# Editing a minibinder against a CapF C-terminal domain protein

The target is the capsular polysaccharide assembling protein CapF C-terminal domain-containing protein from Cyanobacteriota.

Target sequence: MKRFLSQAMNVDHRGCFWTALDQPWAEVNYVETLANKVRGNHYHQYTYELFFIISGEIEISIESLQSGERTTFLATKGEQILIEPYELHTFRTKTNAQWIAMLSQKIDPHNPDFHRLSSAAPAHQEGDIDVGLPSLVPTQPLSLLDN

Starting binder: MKLTEEELDELAKEMNELMKEVKKEFPESIAVVMMKAMTAALENYLEYKKDGGFLYKLLEALKEFAKELKEEKK

Predicted complex (target, then binder):
Amino acid sequence: MKRFLSQAMNVDHRGCFWTALDQPWAEVNYVETLANKVRGNHYHQYTYELFFIISGEIEISIESLQSGERTTFLATKGEQILIEPYELHTFRTKTNAQWIAMLSQKIDPHNPDFHRLSSAAPAHQEGDIDVGLPSLVPTQPLSLLDN
Amino acid sequence: MKLTEEELDELAKEMNELMKEVKKEFPESIAVVMMKAMTAALENYLEYKKDGGFLYKLLEALKEFAKELKEEKK
């Protein structure tokens, strides 16, 4: 996991520059979540996911499945959180919150790169989960005739 | 939602104007993530020609974010 706000990412004797997560993002989602809700509790095997906090206060819990290291912190407006493969992540909103989630690979509906610890998900169903999956907010009219 | 050519041109113009302000007022890391988000959203719209409402939603959210952050940093 990498967490940024406004720090120089590369510094040498000539000065500094920022590597803006030097990869194209294949999918972007805008997420709105009411206060006191839970999203996530999953990890990716291949996909990097960048969260950019637009508004609100979110308690973020991350567990590396490779090292077992666990981190919990409060994220607020302007923070960027890069979730790496095999990092189990859970968002618990403390206020109404909004964030952008970008994925390094598009979601393949036939084989989505979203995985859960089956014994670790006591109350949640797979369909309730993703902090970075298609936004529930973008209105897309059912009628294609108006296009 | 499918956008007209005029609507798309106006959105692109507003995105450019926002980015000019953001690059001047904010740390580069914030400006770059905003640019990458808008670029990815616009590219998805141009490729699939759907979810045009998302572009408006994203732009409005980023404009409000920039406004609020600027007020807090003064």

Every structure and binding verdict here comes from computation, with no experimental measurement behind it.

## The helix 2 and helix 3 faces

The first variant, V32L+N44H+F65I, is far inferior to the starting design by the score. In the start, binder F65 lies against target F52, I54, K77 and G78, binder N44 hydrogen-bonds to target K106, and binder V32 has no steady partner. The variant cannot be placed reliably, so its contacts are unknown. Isoleucine may cover that patch less well than a flat ring, but the histidine could also be responsible. The start remains the working design.

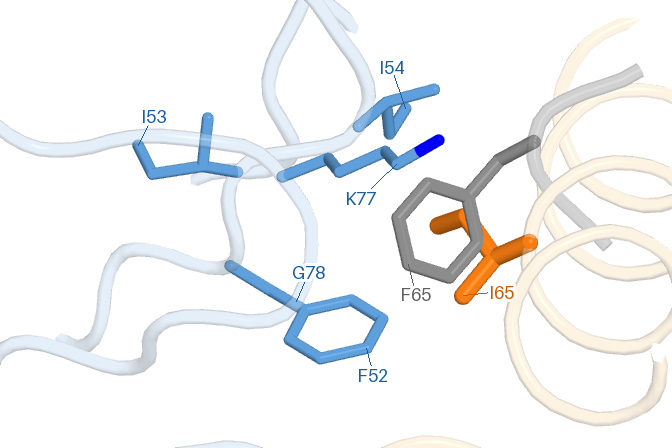
F65I beside target F52, I54, K77 and G78, with the old side chain gray, the new one orange and target residues blue. Only one of the repeated predictions is pictured each time, with dashes for its possible hydrogen bonds; the discussion ignores those that don't recur across predictions.

Y48L+E68S+E72F is also inferior by a wide margin. Binder E68 and E72 both form salt bridges with target K77, while binder Y48 rests against target K106. No dependable binding mode emerges after the edits. Removing both negative charges beside one lysine is a plausible cost, though it cannot be separated from losing the tyrosine.

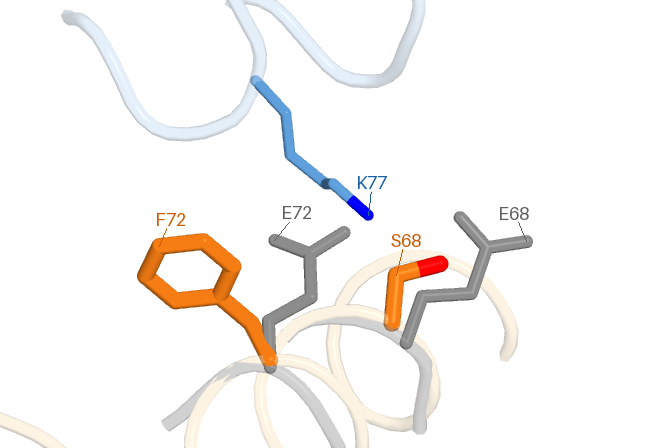
E72F and E68S near target K77, with the variant overlaid on the earlier pose.

With I30Y+M34F+A40L, the result is far inferior by the score. Binder I30 only grazes target F52, G78 and Q80, binder M34 leans on that same F52, and binder A40 meets target V28. All three side chains grow, which may crowd helix 2 off the target's strands, but the prediction is too uncertain to show it.

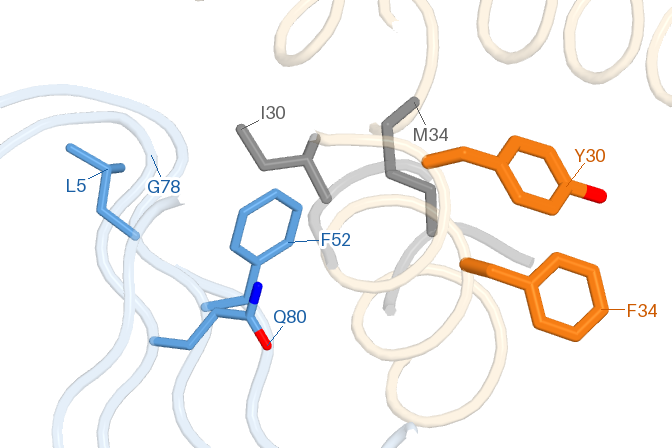
I30Y and M34F superimposed on the earlier pose, near target F52, G78 and Q80.

E28G+F54N+A66V comes out inferior by the score. Beforehand, binder E28 touches target W18, binder F54 covers target V28, N29 and Y30, and binder A66 makes no consistent contact. The variant has no trustworthy placement. Glycine might loosen the beginning of helix 2, and asparagine and valine are both poor helix formers, so the cost could lie in the fold as well as the interface.

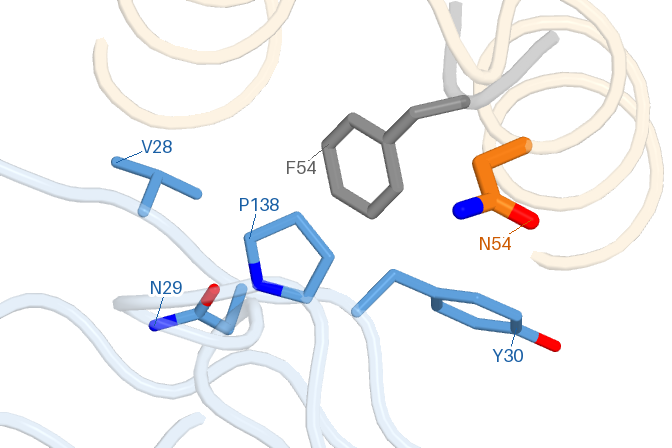
F54N beside target V28, N29, Y30 and P138.

By the score, E28M+A41K is greatly inferior. The first edit changes the contact with target W18 again. The second replaces an alanine that just reaches target V28 with a long, charged side chain. A lysine might be hard to fit and keep solvated there, although the model offers no reliable complex to confirm this.

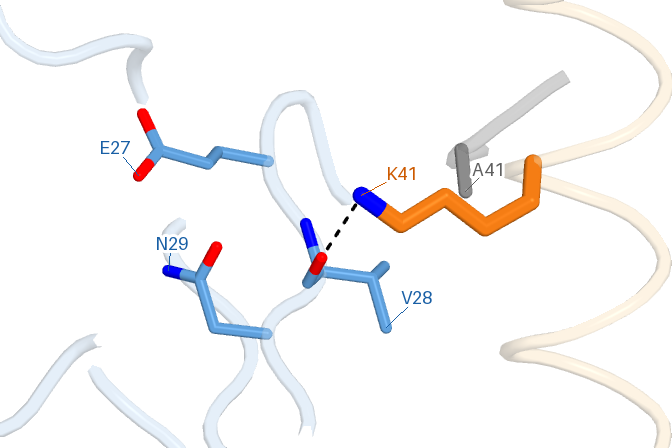
A41K next to target E27, V28 and N29.

S29T+D51E+E72P is far inferior too. Binder S29 has a backbone hydrogen bond with target Q80, binder E72 pairs with target K77, and binder D51 sits in a loop without a steady partner. The new arrangement is unresolved. Proline cannot keep the salt bridge and tends to disrupt helices, while threonine's extra methyl might disturb the approach to target Q80.

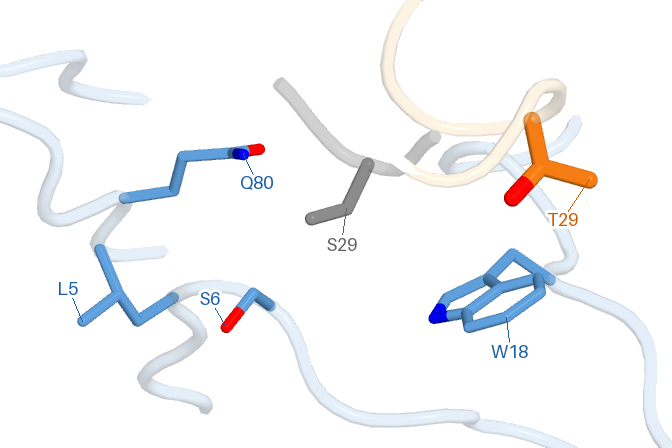
S29T laid onto the earlier pose, with target S6, W18 and Q80.

## Along target W25 to E32

A40V, made alone, is superior by the score and becomes the working design. The alanine contacts only target V28, whereas valine reaches target W25, A26, E27 and V28. Its added methyl groups probably fill spare room against this strand without burying a charge. Nearby, binder V32 gains a contact with target L21, and binder K36 loses its contact with target W25. Here the gain can be assigned to a single edit.

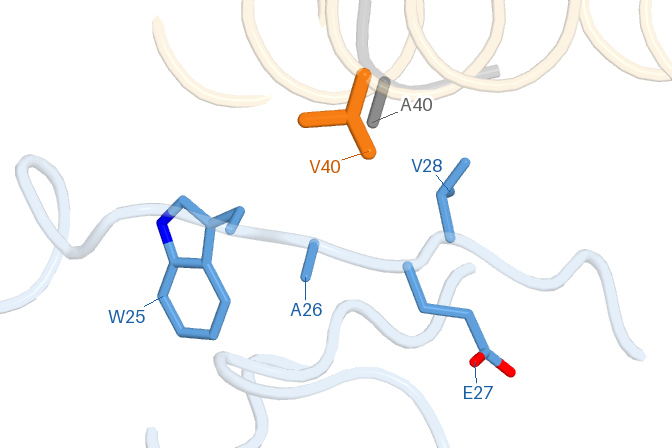
A40V against target W25, A26, E27 and V28.

Adding A41F+A61I gives a variant that is far inferior by the score. Binder A41 is just within reach of target V28, and binder A61 sits against target Y30. With both enlarged, the binder finds no convincing position. These alanines may mark places where the helices approach too closely for bulky groups, even hydrophobic ones.

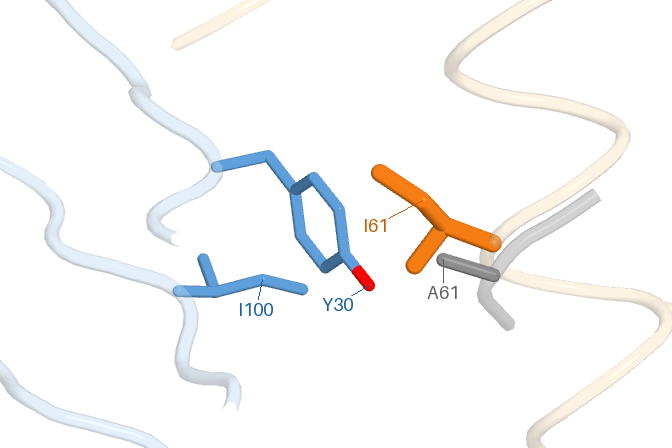
A61I overlaid on the earlier pose, beside target Y30 and I100.

K57M is about level by the score and is not kept. The lysine lies along target Y30 and forms a salt bridge with target E32. Methionine preserves only the contact with the ring. Binder V40 also loses target A26, and binder L62 loses target I100. The tie suggests that the lysine's hydrocarbon stem does the useful work and that this salt bridge adds little overall.

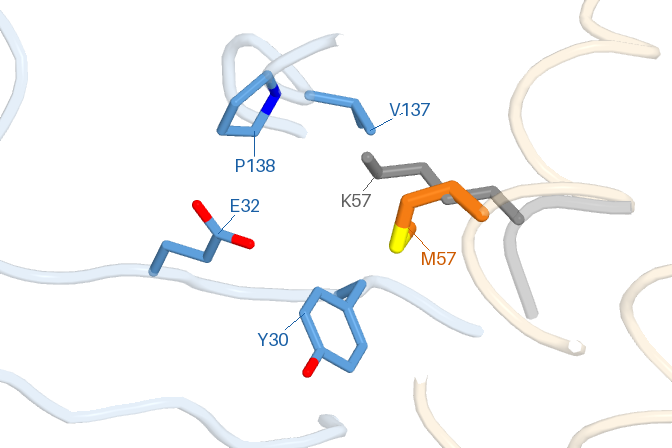
K57M with target Y30, E32, V137 and P138.

## Around target F52 and K77

I30Y+A61T proves much inferior by the score. In the working design, binder I30 touches target S6 and binder A61 touches target Y30, but the variant's contacts cannot be established. Tyrosine may be too large at position 30, or the branched, polar threonine may fit poorly against the target's ring. Both variants containing I30Y fare badly, yet neither isolates it.

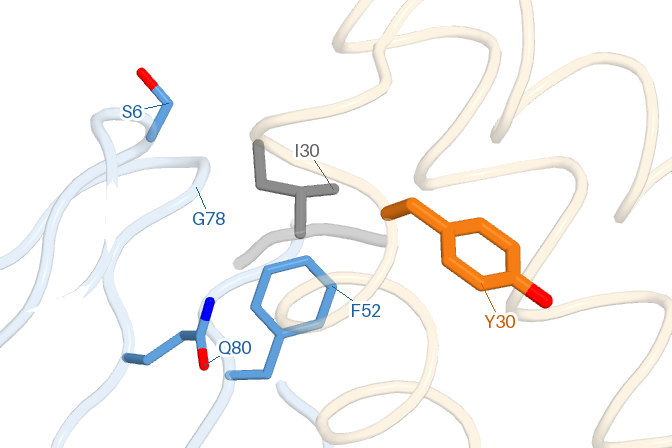
I30Y placed on the earlier pose, among target S6, F52, G78 and Q80.

The score rates F65Y+E72Y far inferior. Binder Y65 retains the phenylalanine's contacts with target F52, I54 and G78, loses target K77, and hydrogen-bonds to target Q80. Binder Y72 trades the salt bridge for a hydrogen bond to the backbone of target K77, and lies against that residue and G78.

The binder also shifts. Its S29 gains target W18 and its V33 gains target L21 and L50, but both lose their interactions with target Q80, and binder V32 leaves target L21. One reading is that the hydroxyl of Y65 competes with helix 2 for target Q80, though the lost charge pair may matter as much. New hydrogen bonds do not necessarily pay for what they displace.

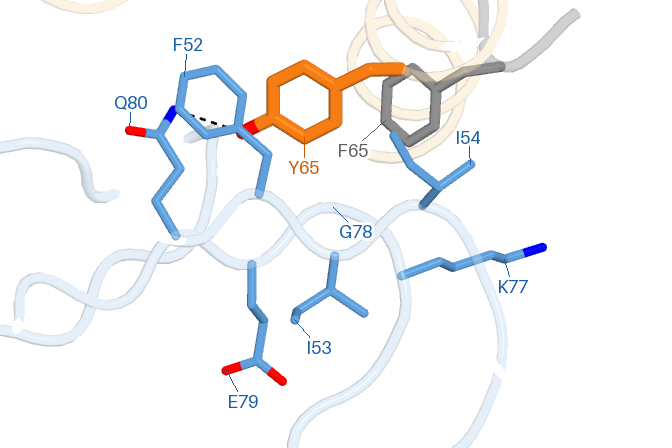
F65Y among target F52, I54, K77, G78 and Q80.

At the same positions, F65Q+E72Q is heavily inferior by the score. The edits remove the ring covering target F52 and I54 and neutralize a partner of target K77, and no reliable complex is predicted. Glutamine is probably a poor substitute in either role, being polar but uncharged.

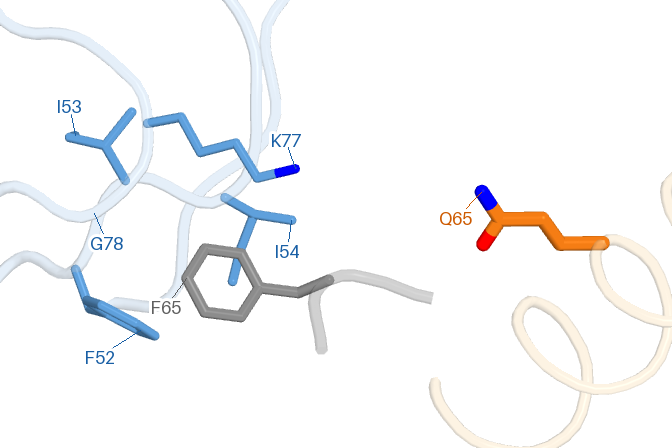
F65Q mapped onto the earlier pose, near target F52, I54 and K77.

## From target D22 to Y30

K36T+F54Q is superior by the score, and both edits join A40V in the working design. Binder K36 touches target M102, while the shorter threonine contacts both that methionine and target W25. Binder Q54 gives up the phenylalanine's coverage of target V28, N29 and Y30, and only brushes Y30.

Elsewhere, binder A41 settles against target V28, binder N44 hydrogen-bonds to that valine's backbone, and binder L58 reaches target Y30. Binder V32 loses target L21, and the salt bridge from binder K57 to target E32 goes. Trimming two large side chains may let the helices sit closer to the strand, but neither edit can take the credit alone.

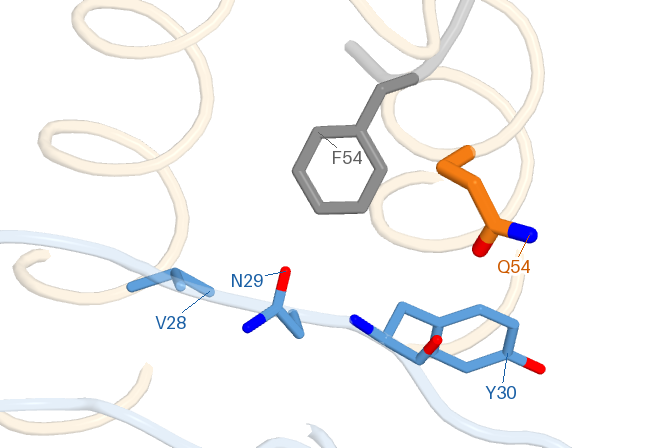
F54Q alongside target V28, N29 and Y30.

V32K+L58M+E60N is superior to that design by the score, so all three edits are carried forward. Binder V32, by now against target F17 and W18, becomes a lysine that forms a salt bridge with target D22. Binder M58 keeps the leucine's partners, target Y30 and I100, and position 60 has no steady target contact before or after. The new charge pair is the most visible explanation, although a better fit from the flexible methionine or an indirect effect of N60 remains possible.

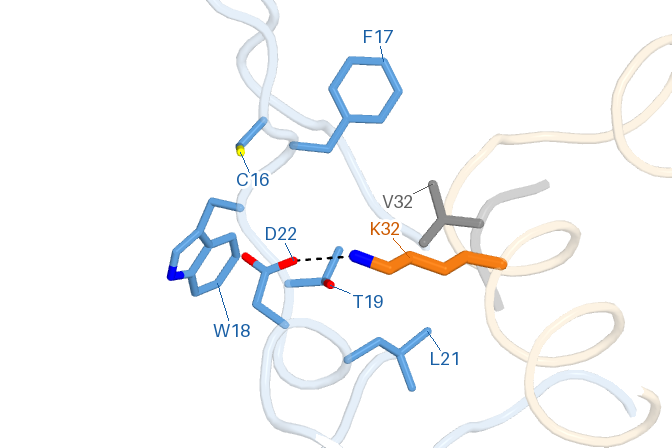
V32K near target F17, W18, L21 and D22.

The score is essentially unchanged for K32R+E47L+K50T, so the working design stands. Arginine keeps the salt bridge with target D22 and also lies against target L21, hydrogen-bonding to its backbone. Binder L47 loses the glutamate's salt bridge with target K106, while loop position 50 has no steady partner either way. The pose shifts, and binder Y48 meets target K106. Gains and losses may cancel, and either positive residue appears acceptable at position 32.

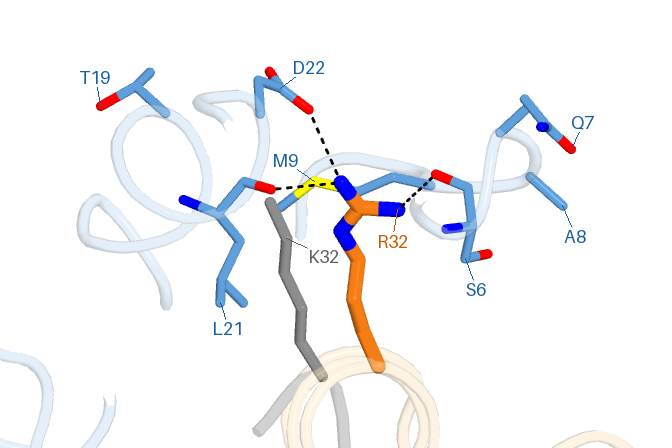
K32R with target M9, T19, L21 and D22.

## Target V28 and I54

N44S+F65V is inferior by the score and is not adopted. Binder N44 hydrogen-bonds to the backbone of target A26 and V28 and touches target E27, whereas the shorter serine holds none of these. Binder V65 keeps target I54 but loses target F52, K77 and G78.

As the binder shifts, its I30 and L62 reach target F52, its K57 regains the salt bridge with target E32, and its A41 leaves target V28. The added contacts apparently do not make up for shortening the two side chains, though the share of each edit is unknown.

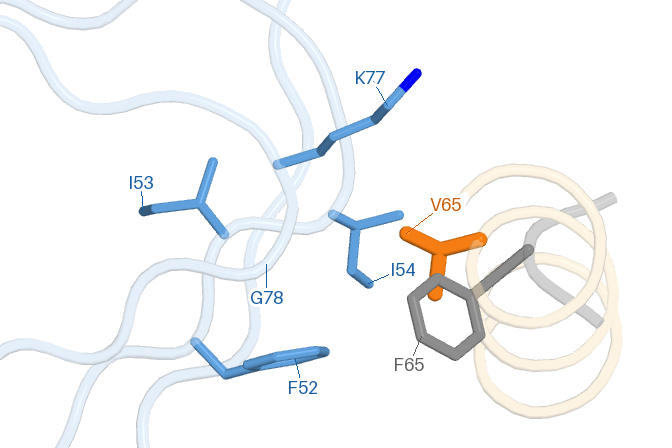
F65V beside target F52, I54, K77 and G78.

## The whole interface

The best design carries V32K+K36T+A40V+F54Q+L58M+E60N. It is far superior to the start by the score, and its interface is predicted with confidence.

Final binder: MKLTEEELDELAKEMNELMKEVKKEFPESIAKVMMTAMTVALENYLEYKKDGGQLYKMLNALKEFAKELKEEKK

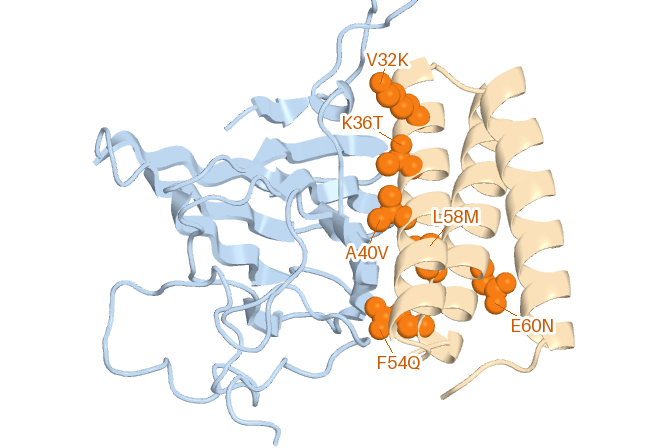
The final complex, with the target pale blue, the binder pale orange and side chains that differ from the start as orange spheres.

On binder helix 2, the predictions favor compact side chains facing the target's strands. Valine at 40, against target A26 to V28, is the only improvement isolated by a single edit. Around it, binder T36 meets target W25 and M102, binder A37 meets target I100, and binder A41 meets target V28. Binder V33 and M34 provide hydrophobic cover for target F52.

On helix 3, the favored pattern is phenylalanine at 65 over target F52 and I54, with nonpolar M58, A61 and L62 across target Y30, I54 and I100. Position 57 accepts lysine or methionine, and position 54 need not be aromatic.

Polar partners complete the modelled interface: a positive residue at binder 32 for target D22, binder S29 for target Q80, asparagine at 44 for the target backbone, and glutamates at 68 and 72 for target K77. The pairing of binder E47 with target K106 appears more negotiable.

The predictions argue against replacing binder F65, N44 or E72, and against enlarging binder I30, A41 or A61. Each of those edits comes bundled with others, so these cautions rest on recurring patterns rather than isolated tests.